# Fitting a nanobody around a phenylalanine

A phenylalanine sits on a helix of the DUF3562 domain-containing protein from *Georgenia yuyongxinii*, with a methionine and a leucine beside it and a short loop nearby. This largely hydrophobic patch is the target site for a nanobody, a single antibody domain whose three variable loops, CDR1 to CDR3, are mounted on a conserved framework.

Target sequence: MASRADELHQLDMIIERLAGAHAGTPREHIVATVHAAYARFDASPVRDFVPMLVERAVRRQLGSPVAQAS

Starting nanobody: QVKLQESGGGLVQPGGSLRLSCASSVPLSIALQLGWYRQAPGKQRELVAGIVDADNTRYADSVKGRFTISRDDAKNTVFLQMNSLTTEDTAVYYCNAGIDLRGGFHNYWGQGTQVTVSS

Modelled complex:
Amino acid sequence: MASRADELHQLDMIIERLAGAHAGTPREHIVATVHAAYARFDASPVRDFVPMLVERAVRRQLGSPVAQAS
Amino acid sequence: QVKLQESGGGLVQPGGSLRLSCASSVPLSIALQLGWYRQAPGKQRELVAGIVDADNTRYADSVKGRFTISRDDAKNTVFLQMNSLTTEDTAVYYCNAGIDLRGGFHNYWGQGTQVTVSS
Repeated sequence: MASRADELHQLDMIIERLAGAHAGTPREHIVATVHAAYARFDASPVRDFVPMLVERAVRRQLGSPVAQAS
Repeated sequence: QVKLQESGGGLVQPGGSLRLSCASSVPLSIALQLGWYRQAPGKQRELVAGIVDADNTRYADSVKGRFTISRDDAKNTVFLQMNSLTTEDTAVYYCNAGIDLRGGFHNYWGQGTQVTVSS
């Protein structure tokens, strides 16, 4: 079963993927957006999908990588 | 009111197949996550398979290559195709939906369907 430490490691990988896809977006903004999305699931007892849901939410908030080019 | 109902469980011999269904009282499109969990006697409930988006699926290592989760949005139904079953797959299987409604994100569960793999 995944732990909170495992979830945080997956968030780090998500941040790296998003930073690579959104070069025009400051890394600290990506980090903050990821952690804000993650906090929304703090009370959920079912956590198997939390990193996937976080990535989905952040991608929707940051928009298409093409839309953020320049 | 969100209601989930599993069906398709039963007794099957090792090497056999079953297809589980989970009927939803609400459109599947409102769920952020859909999944199957199972609980064997004396063990904790564990994830078997899940869908977050159309192409974002996750499987437990013990079922990869043998089980397939799918959805039919027109029928409001989630499926679990289980092939090459072994006695280690014996469990109650539960359907799960994570839905963001008024009042926040919540998980909904069916009552479960028994799968027994025995020779």

All structures and effects described here are a model's predictions, and none has been measured. Residues are numbered sequentially along each chain, without an antibody numbering scheme.

In the starting complex, the binder's Gln33, Leu47 and Val52 surround that phenylalanine, target Phe49. Binder Tyr37, Asn107 and Trp109 meet the target's loop at Val46, while binder Phe105 lies against target Phe41 and Leu53. Every mutation is made in the binder, and each mutant is built from and compared with the best design so far, called the reference.

## 1. Asp53Gln

Our model estimates that Asp53Gln leaves binding about the same. In CDR2, the aspartate rests against target Arg56 and forms a salt bridge with it. Glutamine keeps the contact but gives up the charge pairing, and binder Arg58 also loses its hydrogen bond to the target's backbone. Neither polar interaction seems to contribute much, and the starting design remains the reference.

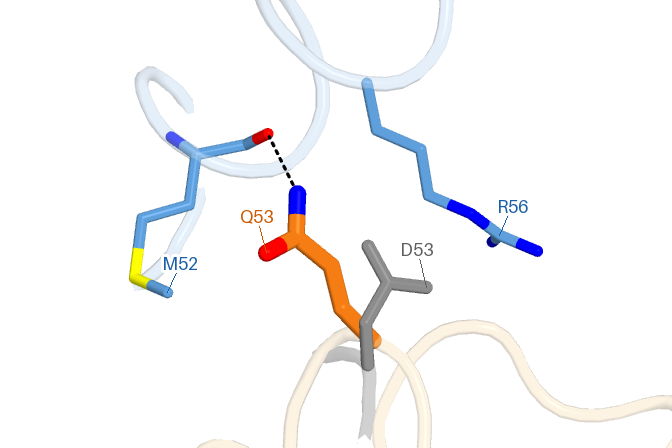
Asp53Gln is shown with the old side chain in gray, the new one in orange, and target Met52 and Arg56 in blue. Each close-up shows one of several predicted models, with close polar atoms joined by dashes; only those that persist from model to model count as bonds in the text.

## 2. Arg58Leu

Arg58Leu is predicted to improve binding. This CDR2 position trades a hydrogen bond to the backbone of target Asp48 for packing against target Phe49 and Met52. Leucine probably suits these greasy neighbors better than arginine, whose charge is costly to pull out of water. The mutant becomes the reference.

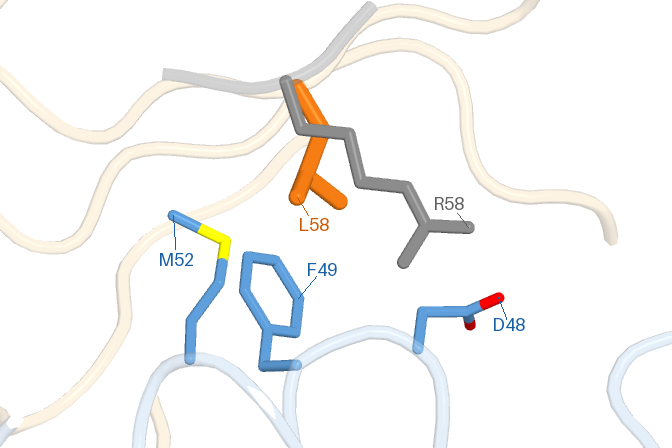
Arg58Leu appears beside target Asp48, Phe49 and Met52.

## 3. Asn107Asp

Asn107Asp leaves the binder's modelled hold on the target looser, so it is dropped. In CDR3, both side chains hydrogen-bond to target Ser44 and lie against target Val46, so the contacts do not explain the loss. One possibility is that a negative charge is poorly tolerated next to the nonpolar valine.

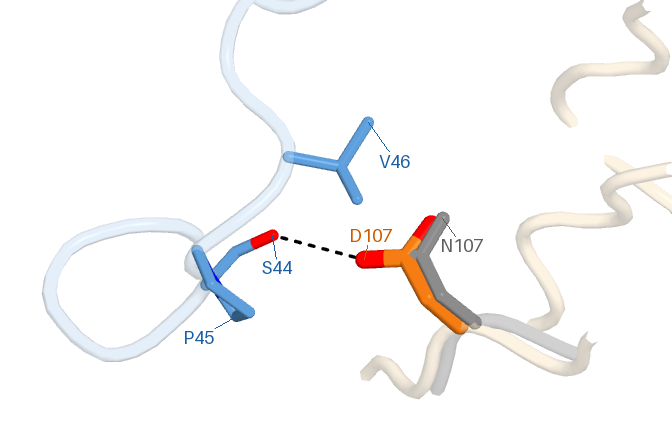
Asn107Asp is drawn with target Ser44, Pro45 and Val46.

## 4. Leu58Ile

By our model's estimate, Leu58Ile makes little difference to binding. Isoleucine keeps the contact with target Met52 but loses the one with Phe49, and binder Asn107 no longer hydrogen-bonds to target Ser44. This suggests that either hydrophobic shape will serve beside the methionine. Leu58 stays.

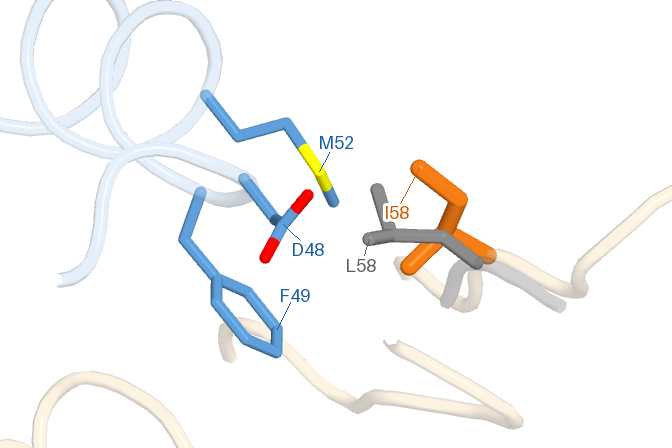
Leu58Ile is shown near target Asp48, Phe49 and Met52.

## 5. Val52Arg

Val52Arg is expected to weaken binding severely. The CDR2 valine nestles against target Met52 and Leu53, and with arginine in its place the model cannot settle on a bound arrangement. A long, charged side chain is likely wrong for this spot in both size and chemistry. The reference keeps Val52.

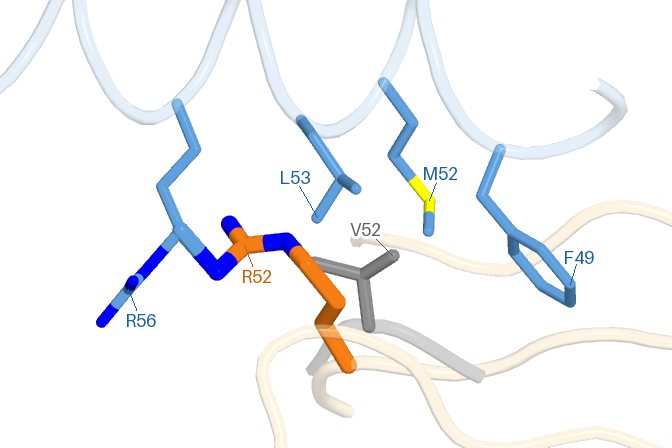
Val52Arg appears with target Phe49, Met52, Leu53 and Arg56.

## 6. Asp53Gly

Asp53Gly makes the predicted grip tighter and is carried forward. In the reference, the aspartate now only grazes target Arg56, and glycine does the same, so no new contact accounts for the gain. Since glutamine was neutral here earlier, removing the charge is probably not the whole story. Glycine's flexible backbone may let CDR2 sit more comfortably.

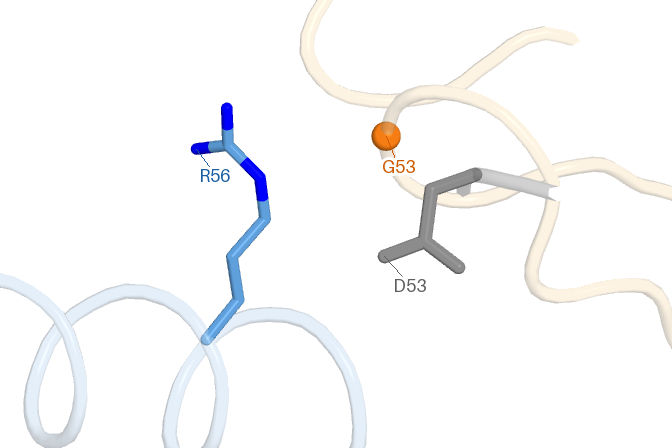
Asp53Gly is drawn next to target Arg56.

## 7. Asn96Tyr

Our model estimates that Asn96Tyr greatly diminishes binding. At the base of CDR3, asparagine just brushes target Val46 and Phe49. Tyrosine presses against both, but binder Phe105 loses its contact with target Leu53. The large ring may act as a wedge, gaining contact locally while disturbing the fit elsewhere. Asn96 is retained.

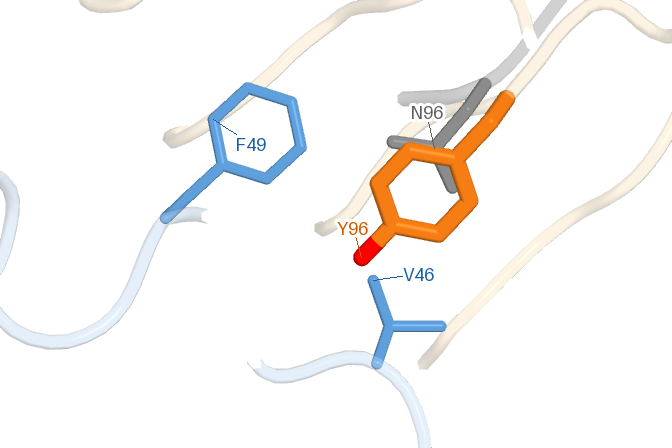
Asn96Tyr is shown with target Val46 and Phe49.

## 8. Gln33His + Phe105Trp + Asn107Ile

Gln33His + Phe105Trp + Asn107Ile weakens predicted binding, and the reference stands. In CDR1, histidine keeps glutamine's contact with target Phe49 but not the one with Leu53. In CDR3, tryptophan covers target Phe41 and Leu53 as phenylalanine does. Isoleucine stays on target Val46 and exchanges the hydrogen bond to Ser44 for packing against Pro45. This mutant alone cannot tell us which change is responsible.

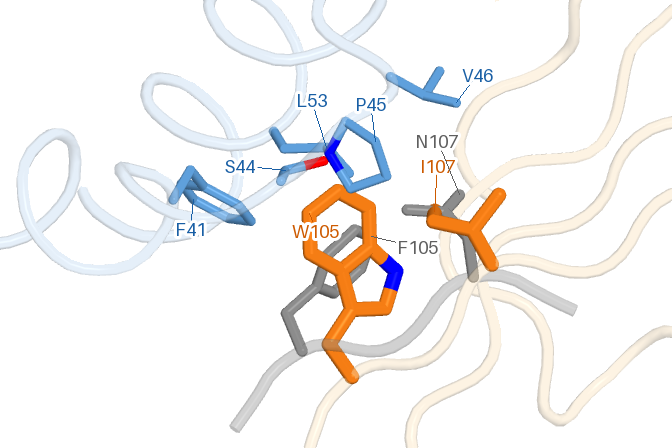
Phe105Trp + Asn107Ile appears with target Phe41, Ser44, Pro45, Val46 and Leu53.

## 9. Gln33Asp + Val52Ile + Asn107Trp

Gln33Asp + Val52Ile + Asn107Trp leaves the computed hold far looser, and none of them is kept. In the reference, binder Gln33 and Val52 both touch target Phe49 and Leu53, while binder Asn107 meets the target's loop. The mutant yields no reliable complex to inspect. A charge beside the target's aromatic ring could be at fault, as could the extra bulk at either other position.

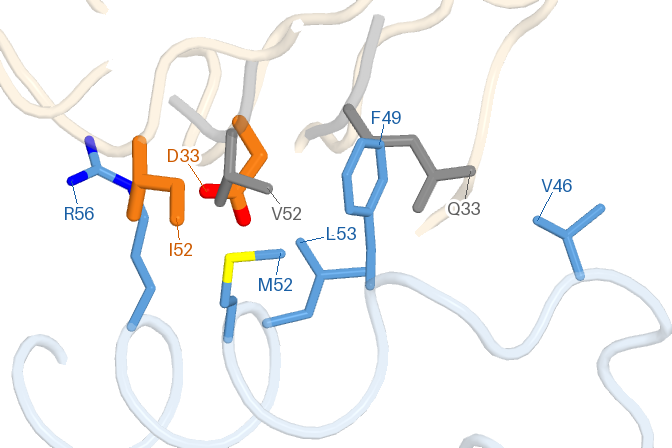
Gln33Asp + Val52Ile is drawn with target Val46, Phe49, Met52, Leu53 and Arg56.

## 10. Asp100Thr

The model estimates that Asp100Thr reduces binding. This CDR3 aspartate forms a salt bridge with target Arg40, whereas the neutral threonine finds no lasting contact. Unlike the earlier pairing at binder position 53, this one appears to matter, and Asp100 stays. Binder Phe105 gains a contact with target Ser44, but that evidently does not compensate.

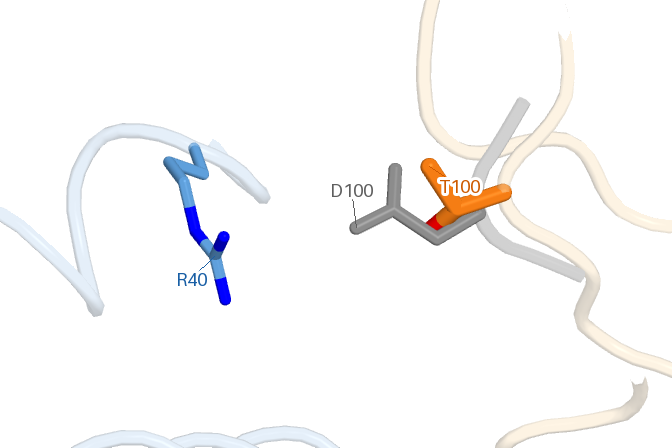
Asp100Thr is shown beside target Arg40.

## 11. Leu34Ile + Leu58Thr + Asn96Thr

Leu34Ile + Leu58Thr + Asn96Thr is predicted to weaken binding and is set aside. Position 34 in CDR1 still only skims target Phe49, and Thr58 still meets target Met52, while Thr96 loses asparagine's faint contacts with target Val46 and Phe49. A smaller, more polar residue at 58 may cover the methionine less well, but the effects cannot be separated.

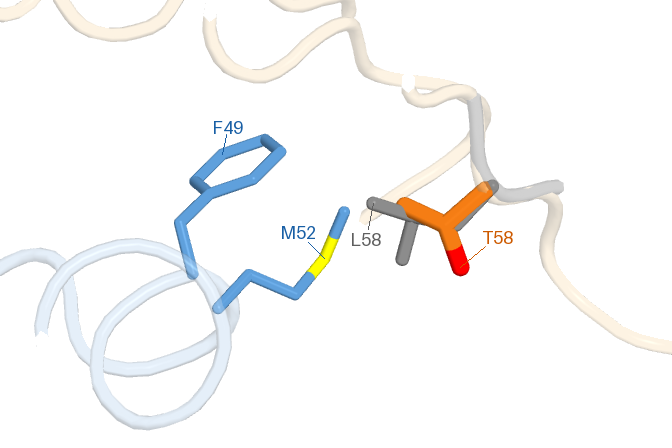
Leu58Thr appears with target Phe49 and Met52.

## 12. Gly50Leu

Gly50Leu loosens the expected hold drastically. This CDR2 glycine lies just within reach of target Phe49, and the leucine mutant cannot be placed on the target with confidence. Having no side chain may be glycine's contribution, since it leaves room for the target's ring. The reference is unchanged.

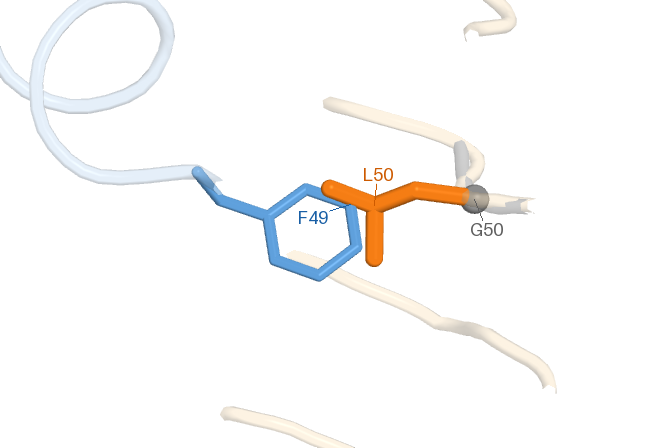
Gly50Leu is laid onto the earlier design's pose, next to target Phe49.

## 13. Val52Leu

Our model estimates that Val52Leu sharply diminishes binding. In the current reference, valine contacts target Phe49, Met52, Leu53 and Arg56. Leucine keeps the hydrophobic partners but loses the arginine. Taken with Val52Arg, this suggests a snug space in which a longer side chain fits badly even when it is nonpolar. Val52 stays.

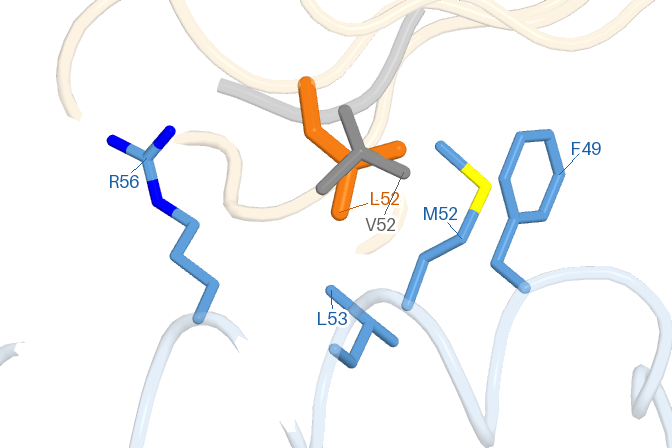
Val52Leu is drawn among target Phe49, Met52, Leu53 and Arg56.

## 14. Leu32Gly + Phe105Trp + Asn107Ile

Leu32Gly + Phe105Trp + Asn107Ile improves computed binding, and all three enter the reference. Trp105 keeps the contacts with target Phe41 and Leu53, while Ile107 gives up the hydrogen bond to target Ser44 and lies against Pro45 and Val46. Position 32 in CDR1 makes only glancing contact with target Leu53 and Arg56, before and after.

The same CDR3 pair fares worse in mutant 8, where its companion is Gln33His, so the CDR1 change appears to decide the result. The contacts do not show how, though glycine may give that loop room to adjust.

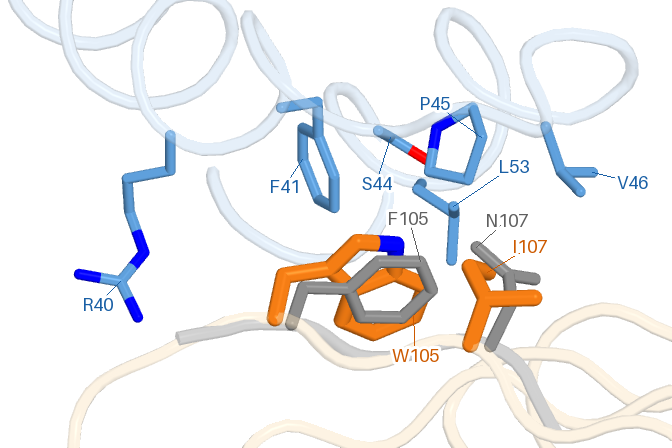
Phe105Trp + Asn107Ile is shown with target Arg40, Phe41, Ser44, Pro45, Val46 and Leu53.

## 15. Ile30Leu

Ile30Leu leaves the predicted hold about as it was. Neither side chain makes a persistent contact with the target from this CDR1 position, which probably explains why such a conservative swap goes unnoticed. The reference keeps Ile30.

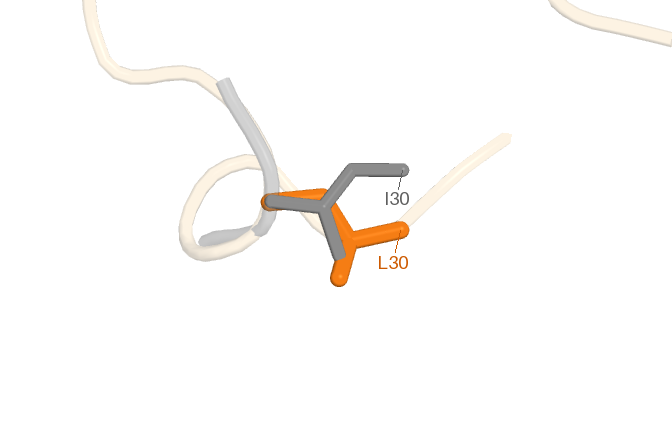
Ile30Leu is shown with no target residue close enough to draw.

## 16. Gly53Thr + Asp100Gly + Gly103Leu

In our model's estimate, Gly53Thr + Asp100Gly + Gly103Leu cuts binding heavily, so the mutant is discarded. Threonine leans on target Arg56, which glycine only grazes, while binder Val52 loses its contact with that arginine. In CDR3, Gly100 gives up the salt bridge to target Arg40, and Leu103 loses a faint contact with the same residue. The missing bridge is a plausible cause, but the other changes may contribute.

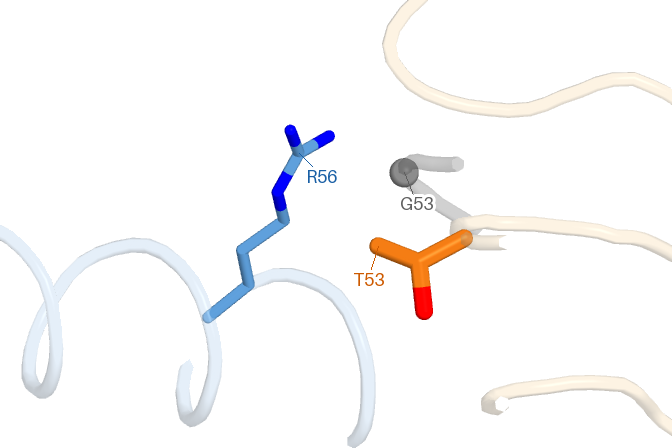
Gly53Thr appears beside target Arg56.

## 17. Asp100Gly

Asp100Gly alone is predicted to weaken binding greatly, so Asp100 remains. The mutation removes the side chain that pairs with target Arg40, and no trustworthy complex emerges. It could therefore account for mutant 16, although that does not clear the other mutations there. With threonine also losing at this position, the negative charge looks important, and glycine may additionally make CDR3 too floppy.

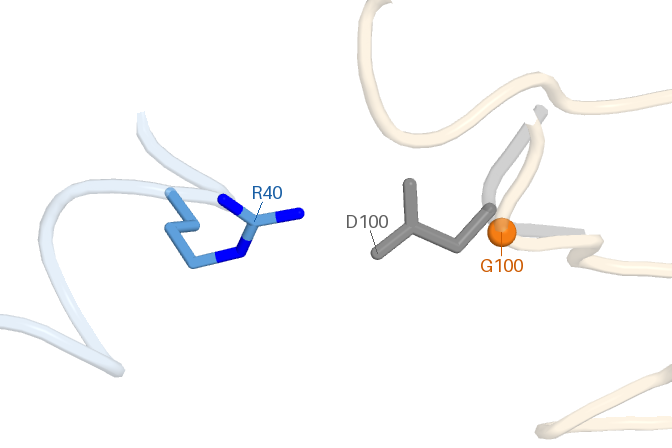
Asp100Gly is laid onto the earlier design's pose, near target Arg40.

## 18. Gln33His

Gln33His tightens the modelled hold and joins the reference. Histidine rests against target Phe49 as glutamine does, and binder Trp105 gains a hydrogen bond to target Ser44. The flat histidine ring may suit its aromatic neighbor and subtly shift how the binder sits.

This design differs from mutant 8 only by Leu32Gly, which isolates that glycine as helpful in this setting. It also shows that a mutation from a losing combination can be useful once its neighbor changes.

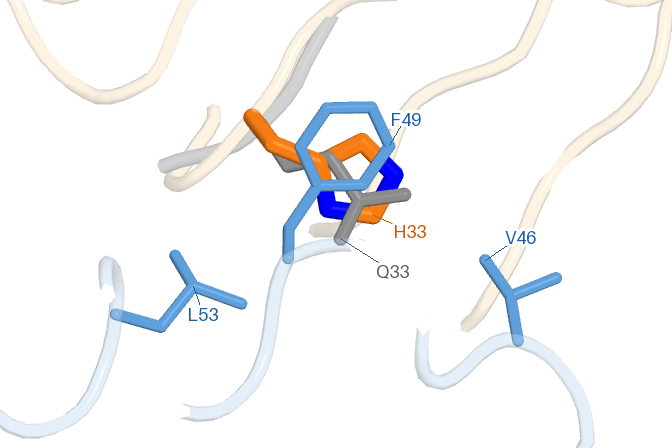
Gln33His is drawn with target Val46, Phe49 and Leu53.

## The final design

Mutant 18 is the best design overall, carrying Leu32Gly + Gln33His + Asp53Gly + Arg58Leu + Phe105Trp + Asn107Ile. It is predicted to bind far better than the starting nanobody, and the model is confident in its interface.

Final sequence: QVKLQESGGGLVQPGGSLRLSCASSVPLSIAGHLGWYRQAPGKQRELVAGIVGADNTLYADSVKGRFTISRDDAKNTVFLQMNSLTTEDTAVYYCNAGIDLRGGWHIYWGQGTQVTVSS

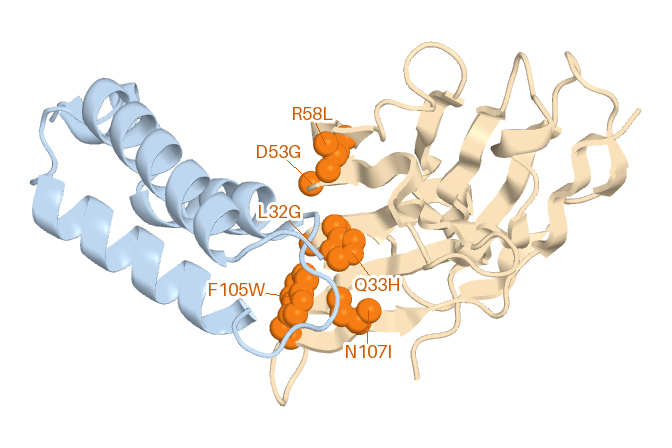
The whole final complex is shown with the target in pale blue, the binder in pale orange, and the side chains that differ from the start as orange spheres.

## What this target wants from a binder

The predictions favor a close, mostly nonpolar fit around target Phe49, Met52 and Leu53. On the binder, that means a compact valine at 52, leucine or isoleucine at 58, and histidine at 33 when glycine precedes it. Glycine is also favored at 53, perhaps for its backbone freedom. Framework residues Tyr37, Leu47 and Trp109 together cover target Val46, Asp48 and Phe49, with Tyr37 hydrogen-bonding to the aspartate, though no mutant tests them.

In CDR3, the model favors aspartate at 100 to pair with target Arg40. The best combination also has an aromatic Trp105 against target Phe41 and Leu53 and a hydrophobic Ile107 against target Pro45 and Val46, although neither substitution is tested alone.

The changes to avoid, according to the predictions, are removing the binder's charge at 100, adding a negative charge at 107, lengthening the side chain at 52, and putting bulky residues at 50 or 96, where target Phe49 appears to need the room.